# Reshaping a minibinder against a pseudouridine synthase

An arginine stands on a loop at this binding site, offering a positive charge to acidic side chains and a long flank to aromatic ones. It belongs to the target, a pseudouridine synthase from Eubacteriales, an enzyme that converts uridine in RNA to pseudouridine.

Target sequence: MKQFTVTQAEAGQRLDKFLGKYLNKAPKSFLYKMMRKKNITLNGKKAAGSEKLVSGDEIRLFFSDETIEKFSELQLPEAQGKLSVIYEDEHILLVNKPEGILSQKAEPEDISMVEEAQAYLLHTGAVTEESLRTFRPSVVNRLDRNTSGILAVGKDLAGAQELSRLFKERSLHKYYYCLVKGRVEEKARIKGYLVKNEATNRVTVEKEPMGREALPIETEYIPLDSDGEVTLLKVLLVTGRTHQIRAHLSSVGHPILGDHKYGDPVLNARVKEEYHLTHQLLHAAILTFPKLEGTLAYLSGRTFQAPLPKKFARILTQRKLSVEGNAEHGTAGKEETICRHGIPEA

Starting minibinder, 94 residues: DDDDFFDNEDFSLELESVEEDDRGDRRYTYRVRLRDGDDPTYQFRLWQNPDGDIFELQFFDPDDDDDDGFFDDDDGYFYYFFQVQQYLLRRFRR

Structure prediction before any mutation:
Amino acid sequence: MKQFTVTQAEAGQRLDKFLGKYLNKAPKSFLYKMMRKKNITLNGKKAAGSEKLVSGDEIRLFFSDETIEKFSELQLPEAQGKLSVIYEDEHILLVNKPEGILSQKAEPEDISMVEEAQAYLLHTGAVTEESLRTFRPSVVNRLDRNTSGILAVGKDLAGAQELSRLFKERSLHKYYYCLVKGRVEEKARIKGYLVKNEATNRVTVEKEPMGREALPIETEYIPLDSDGEVTLLKVLLVTGRTHQIRAHLSSVGHPILGDHKYGDPVLNARVKEEYHLTHQLLHAAILTFPKLEGTLAYLSGRTFQAPLPKKFARILTQRKLSVEGNAEHGTAGKEETICRHGIPEA
Amino acid sequence: DDDDFFDNEDFSLELESVEEDDRGDRRYTYRVRLRDGDDPTYQFRLWQNPDGDIFELQFFDPDDDDDDGFFDDDDGYFYYFFQVQQYLLRRFRR
Repeated sequence: MKQFTVTQAEAGQRLDKFLGKYLNKAPKSFLYKMMRKKNITLNGKKAAGSEKLVSGDEIRLFFSDETIEKFSELQLPEAQGKLSVIYEDEHILLVNKPEGILSQKAEPEDISMVEEAQAYLLHTGAVTEESLRTFRPSVVNRLDRNTSGILAVGKDLAGAQELSRLFKERSLHKYYYCLVKGRVEEKARIKGYLVKNEATNRVTVEKEPMGREALPIETEYIPLDSDGEVTLLKVLLVTGRTHQIRAHLSSVGHPILGDHKYGDPVLNARVKEEYHLTHQLLHAAILTFPKLEGTLAYLSGRTFQAPLPKKFARILTQRKLSVEGNAEHGTAGKEETICRHGIPEA
Repeated sequence: DDDDFFDNEDFSLELESVEEDDRGDRRYTYRVRLRDGDDPTYQFRLWQNPDGDIFELQFFDPDDDDDDGFFDDDDGYFYYFFQVQQYLLRRFRR
């Protein structure tokens, strides 16, 4: 966070003009986006940019020092095409999305995984300026900005059509790892109804439908290890609704650590201080293809795995938690395989 | 004219606006209405440079501006995105 107190020499100008001088490499659209999101405030309040500054006004920028330096001297970043590739062939690309980047842009200037994937494919020659006239690659699934893990990309029309159909039909088995509050001792398959509140960008989970807007959801989880205060879960996503895992686990008393929307504020304050954790510890770790025919038939039955992010793995190590369990916790088991606790459709 | 509207059994497209920036790049915004479930409405945006090349596409929910995003994996979003993409790319190649 950076703070300015407006001097007499700086007074009388518009806030947006002042910001444009200080962040001289930032486009206007970025500045107004940050004001809209309250990452830039004037006297503790949401800023519009048109305010005329007076001496003594307090301007706060809720950016890292690295971000401020970037926009004070450097041009906006462009997509670099740097991906953590899990698997690639002629038709598809699977990547490990880091936390903090959107799957798909929300604003025209955003750099999302779509742009990074396109840059990657141009760099490798898998697409060309000419092929982009007839097909433009994209992701075929989305993860929340601060959820890490497997994103699938269709490299050509055939791959994109088949992959997107598989996600729409729920034909893929999608497994997540997460760290939740409390001790979870038994696997469970929980059901509920999800209701969206677009005014607050939140969802709630209810036991009974409350009209046609309530969407049925189903989540299955398996406890892998626990230290008594927190539990590492493997989660099978049976349905794939907005924020489903985060809201559903919270609704049954096991909110994910670090989750600013659905989490436990007391635990989140502790893990923020201890680990600098400010987002949900949730990772889309495993993707299993069903039996397939046609263009992607060669992927039938295959399983792909994304490594845990470094911070997630570090927190597990510090708490002596493991995907394989821990003898000191009474959870030690066999060497972990890709689908050790996988639950096939009954 | 004919380019302003398209309709089939899966979706409809209606051109809402064409905007041009200082560089001569044009942004075409289409309203997309899906014929699946509750008939959700999205925007499809494409950007064209002055040479006529399409250099960017976005299938966009205009109500989704949160850092977390607000989307369902099961809604067929990308399935329809590629169909709309193919229709529009063919029209703009003429």

All structures and outcomes here are computational predictions, and none comes from an assay.

That arginine is the target's Arg142. The starting binder met it with an acidic loop and an aromatic-rich helix, while a strand lay beside the target's Arg136. Each variant made one or more changes to the binder, always starting from the best design so far.

## F60A+D66N+D68K+D72V

The binder's Phe60, on a strand, had no steady contact. In the loop, Asp66 touched the target's Asn201, Asp68 paired with Arg246 and Lys261, and Asp72 paired with Lys196 and hydrogen-bonded to Thr242.

Predicted binding was weaker. The binder shifted, Ala60 and Asn66 made no lasting contact, and Lys68 and Val72 only grazed the target. Removing acids from a basic surface probably hurt, though no single change can be blamed.

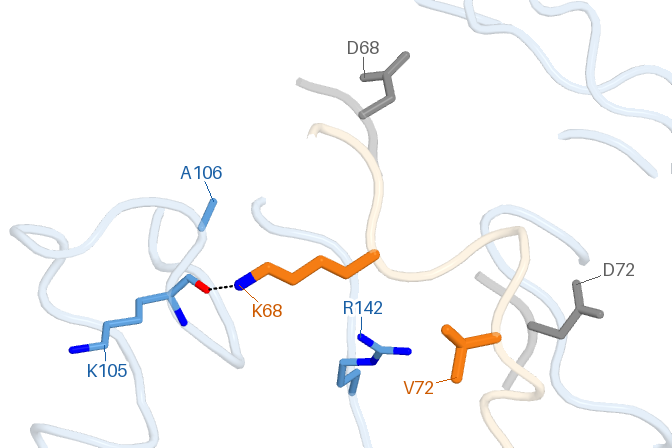
D68K and D72V near the target's Lys105, Ala106 and Arg142, with the old binder laid onto the new pose, old side chains gray, new ones orange and target residues blue. Each close-up shows one of several predicted models, with close polar atoms joined by dashes; the text counts only contacts that most of the models share.

## F78G

Phe78, in the binder's helix, rested against the target's Gln104 and the stretch from Val139 to Arg142.

Glycine here was predicted to bind more tightly and was carried forward. The binder settled into a new position, with backbone hydrogen bonds from Gly78 to the target's Val140 and from Asp75 to Lys168, and a salt bridge from Asp74 to Arg142. Glycine usually destabilizes helices, but losing the ring may have let this one sit closer.

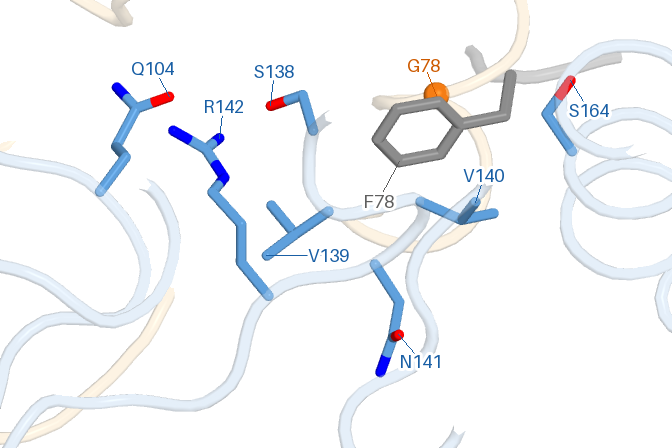
F78G beside the target's Gln104 and Val139 to Arg142.

## F81S

The binder's Phe81, further along the helix, lay against the target's Ser138.

Serine was predicted to be strongly deleterious. It made no steady contact, and neighboring Phe82 lost touch with the target's Ser138 and Val140. The ring at 81 may help seat this part of the helix.

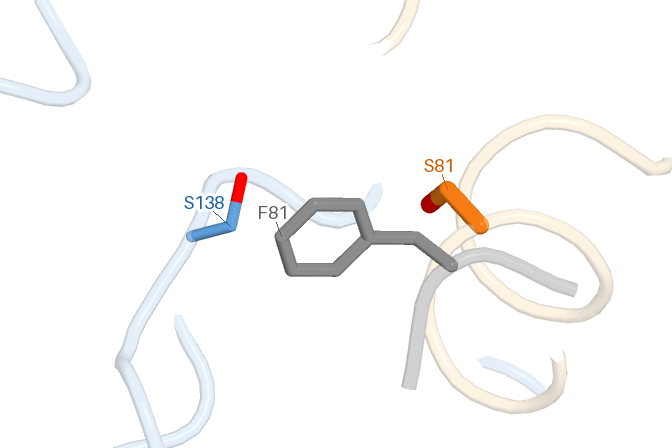
F81S and the target's Ser138.

## P50M+F71L+Y77D+F81V

In the binder's loops, Pro50 had no steady partner and Phe71 made a backbone hydrogen bond to the target's Thr242. In the helix, Tyr77 touched Gln104, Val139 and Arg142, and Phe81 touched Ser138.

This variant was far inferior by the score and could not be placed reliably on the target. Losing the helix rings is a plausible cause, but the changes cannot be separated.

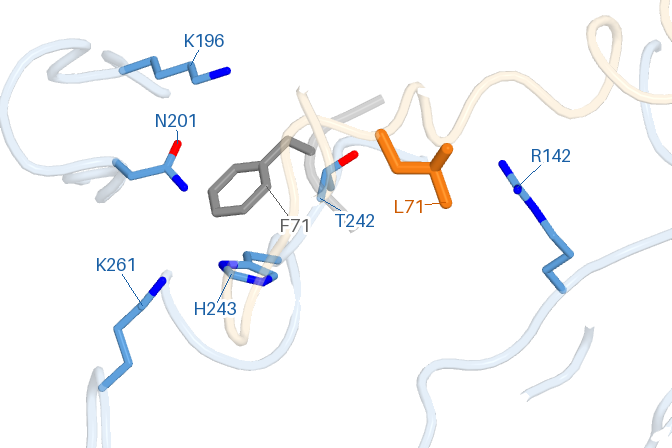
F71L near the target's Arg142, Thr242 and His243, with the variant laid onto the earlier design's pose.

## Y79N

The binder's Tyr79 leaned on Ser164 and Lys168 in a target helix.

With asparagine, predicted binding was much weaker, and no dependable binding position emerged. A short polar side chain probably cannot cover the lysine's hydrocarbon stem as a ring does.

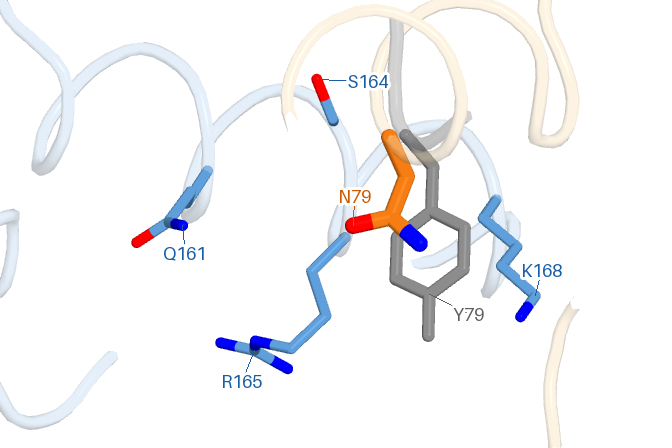
Y79N beside the target's Ser164, Arg165 and Lys168.

## D75S

Near the start of the binder's helix, Asp75 formed salt bridges with the target's Arg170 and Lys174 and a backbone hydrogen bond with Lys168.

The variant was predicted to bind more weakly. Ser75 merely brushed the target's Arg142, and the links from Asp74 to Arg142 and Gly78 to Val140 disappeared. The negative charge seems to anchor this end of the helix.

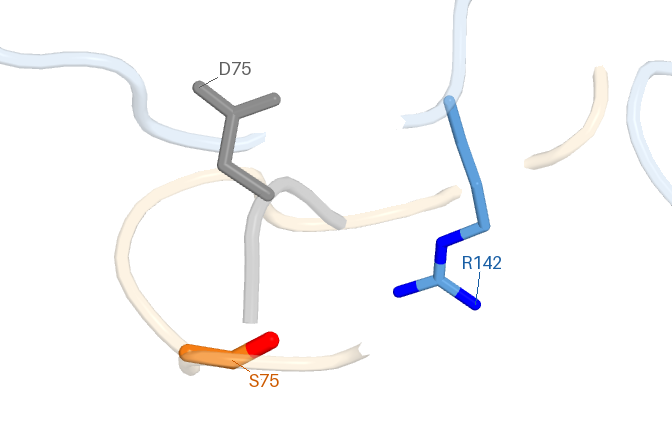
D75S and the target's Arg142, with the old binder laid onto the new pose.

## D36Y+F71H+Y77V+F82R

The binder's Asp36, in a loop, grazed the target's Lys168, and Phe71 bonded to Thr242 through its backbone. Tyr77 lay against Gln104, Val139 and Arg142, while Phe82 nestled among Phe135, Ser138, Val140 and Ala160.

The combination was predicted to be highly deleterious, leaving the binder's placement uncertain. Arginine in the largely nonpolar pocket around position 82 is one suspect, though it was never tested alone.

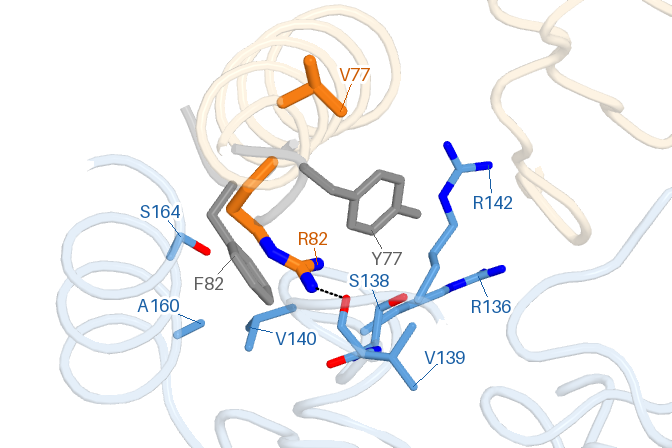
F82R and Y77V near the target's Ser138, Val140, Arg142 and Ala160.

## Y80R

Like its neighbor Tyr79, the binder's Tyr80 rested on the target's Lys168.

Arginine proved inferior by the score. It found no steady partner, the binder moved, and Asp74 lost its salt bridge to the target's Arg142. A positive charge likely makes a poorer neighbor for lysine than an aromatic face.

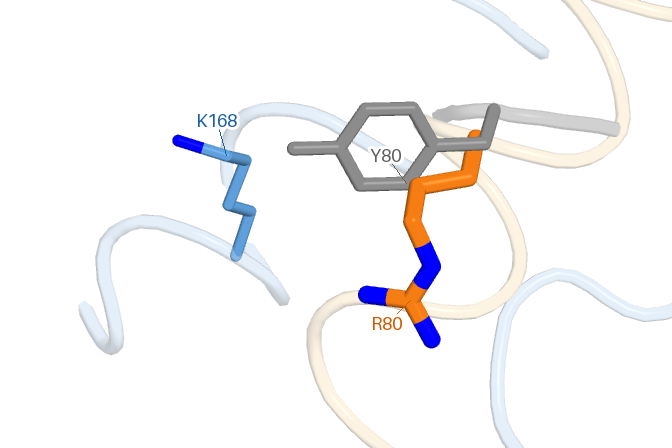
Y80R and the target's Lys168.

## Y77E

The binder's Tyr77 hydrogen-bonded to the target's Gln104 and lay against it, Val139 and Arg142.

Predicted binding became far weaker, with no trustworthy arrangement of the complex. Although glutamate could in principle pair with the arginine, this position appears to need a ring's broad surface more than a charge.

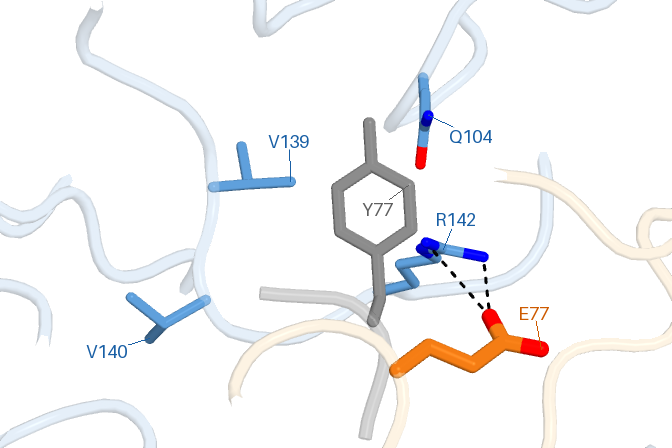
Y77E beside the target's Gln104, Val139 and Arg142.

## F82Y

The binder's Phe82 occupied the pocket formed by the target's Phe135, Ser138, Val140 and Ala160. Tyrosine adds just a hydroxyl.

The variant was predicted to bind much more weakly. Tyr82 gained a hydrogen bond to the backbone of the target's Ser138 but lost Val140, and the binder shifted, breaking the salt bridges from Asp74 to Arg142 and Asp75 to Arg170. Accommodating the hydroxyl may have displaced the helix.

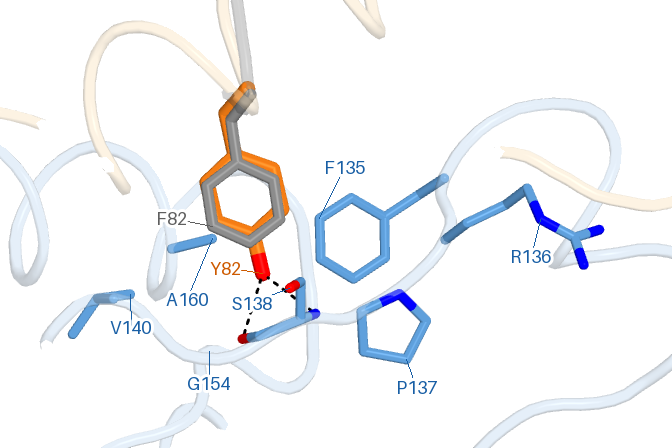
F82Y among the target's Phe135, Ser138, Val140 and Ala160.

## Y79L

This change put a nonpolar side chain in place of the binder's Tyr79, which touched the target's Ser164 and Lys168.

Leucine was predicted to be deleterious, though less so than asparagine. It kept Lys168 but lost Ser164, and the binder moved. Hydrophobic bulk seems to replace only part of what the longer ring provides.

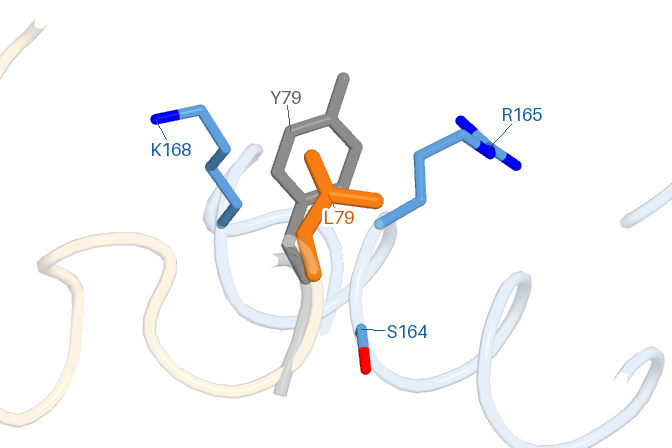
Y79L beside the target's Ser164, Arg165 and Lys168.

## W47F

Trp47 sat on a binder strand, with no steady target contact.

Phenylalanine was superior by the score and joined F78G in the best design so far. It made no steady contact either. The binder's Leu57 regained the target's Arg136, but that also happened in poorer variants, so the contacts do not explain the gain.

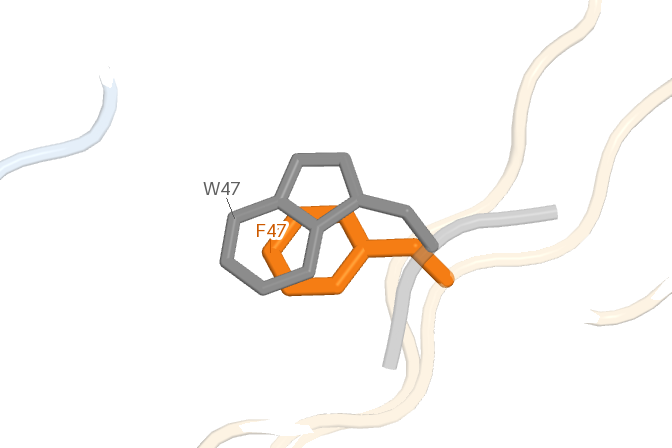
W47F, with no target residue close enough to be drawn.

## L57N+F70L+D74I+F82L

The binder's Leu57 touched the target's Arg136, and Phe70, in the loop, touched Lys196 and Thr242. Asp74 paired with Arg142, and Phe82 filled its pocket beside Phe135.

Together the changes gave much weaker predicted binding. Asn57 and Ile74 barely reached the target. Leu70 kept Lys196 but lost Thr242, and Leu82 traded Ser138 and Val140 for Leu157 and Gln161. The lost salt bridge and altered pocket fit may both have contributed.

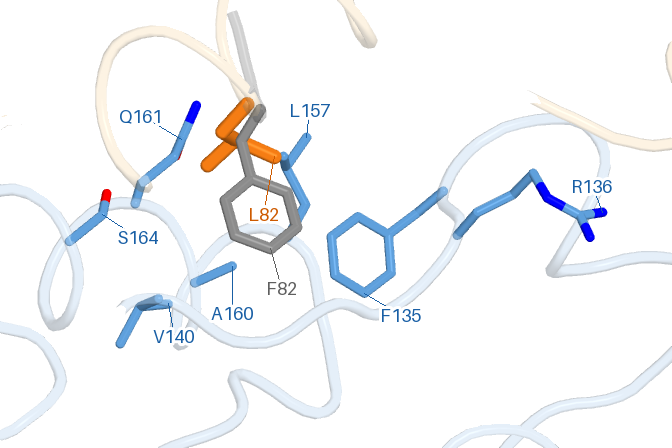
F82L among the target's Phe135, Val140, Leu157, Ala160 and Gln161.

## I54Q+F55W+G78N+F82I

The binder's Ile54 and Phe55, at the start of a strand, made backbone hydrogen bonds to the target's Arg136. Gly78 bonded to Val140, and Phe82 sat in its pocket.

This set was inferior by the score, and the binder shifted. Gln54 lost contact, while Trp55 kept its bond and leaned on Arg136. Asn78 hydrogen-bonded to Gln104 and the Val139 backbone, but Ile82 retained only Ala160. An underfilled pocket or renewed bulk at 78 could have outweighed the new bonds.

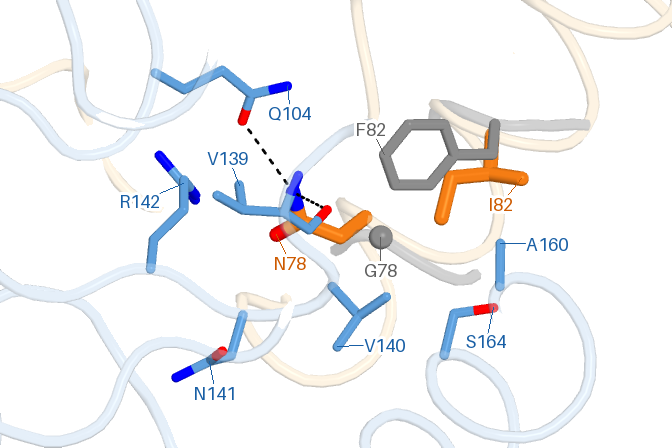
F82I and G78N near the target's Gln104, Val139, Val140 and Ala160, with the old binder laid onto the new pose.

## F70W+D74E+G76A+Y77F

The binder's Phe70 touched the target's Lys196 and Thr242, and Asp74 paired with Arg142 while lying near the like-charged Asp144. Gly76 grazed Lys168, and Tyr77 touched Gln104, Val139 and Arg142.

Predicted binding was stronger, and all four changes were kept. Trp70 extended onto the target's Leu194, Val203 and Leu215. Glu74 held Arg142, added a hydrogen bond to Thr242 and no longer crowded Asp144. Ala76 rested on Lys168, and Phe77 stayed against Gln104 and Arg142 without the old hydrogen bond. Wider nonpolar coverage, a better-placed acid and alanine's preference for helices may each have helped, but none was isolated.

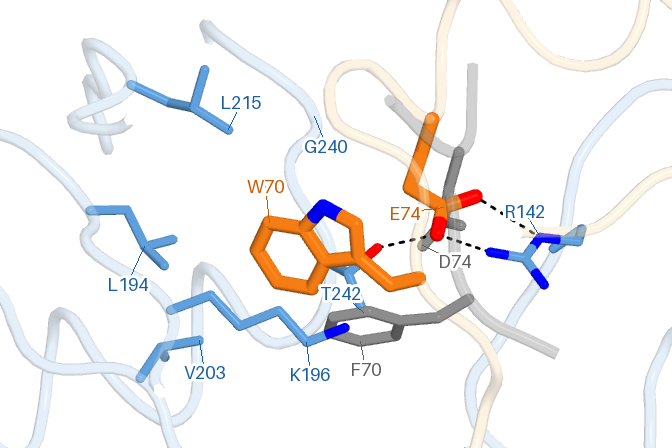
D74E and F70W with the target's Arg142, Leu194, Lys196, Val203, Leu215 and Thr242.

## L57F+F71L+A76S+F82N

The binder's Leu57 touched the target's Arg136, Phe71 bonded to Thr242, Ala76 touched Lys168, and Phe82 remained in its pocket.

The variant was predicted to bind far more weakly, and its position shifted. Phe57, Leu71 and Ser76 kept those partners, but Asn82 only skimmed the target around Ala160. That points toward the vacated pocket without proving it responsible.

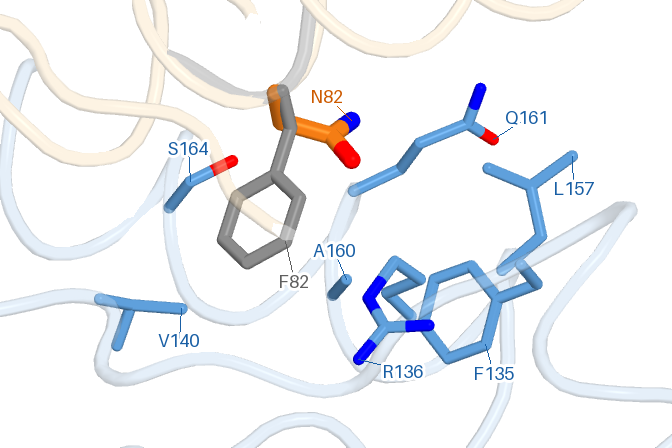
F82N near the target's Phe135, Val140, Leu157 and Ala160.

## The best design and what the target wants

The best design carried W47F+F70W+D74E+G76A+Y77F+F78G. It was far superior to the start by the score, and its interface was predicted with confidence.

Final sequence: DDDDFFDNEDFSLELESVEEDDRGDRRYTYRVRLRDGDDPTYQFRLFQNPDGDIFELQFFDPDDDDDDGWFDDEDAFGYYFFQVQQYLLRRFRR

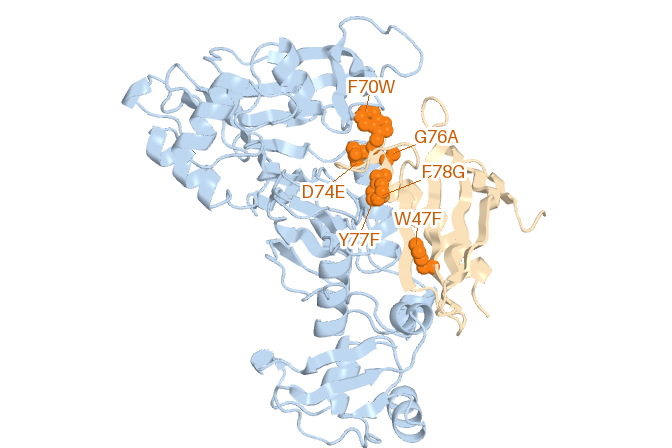
The final complex, with the target pale blue, the binder pale orange and side chains that differ from the start as orange spheres.

The predictions favor a binder helix with rings around one very small residue. Phe82 suits the pocket by the target's Phe135 and Val140, and Gly78 appears to allow a close backbone approach. Aromatic side chains are preferred at 77 against Gln104 and Arg142, at 79 and 80 against Lys168, and at 81 against Ser138.

Acids are favored where the helix begins and in the loop before it: Asp75 toward the target's Arg170 and Lys174, and probably Glu74 toward Arg142 and Asp68 toward Arg246. Trp70 covers the nonpolar patch around Val203, though its support, like that for Ala76, comes from a combined change. Phe47 was favored for reasons the contacts do not show.

The predictions argue against stripping those acids, exchanging the helix rings for small or charged side chains, or restoring a ring at 78. Position 82 looks especially demanding: every variant that altered it fared worse, even one that added only a hydroxyl.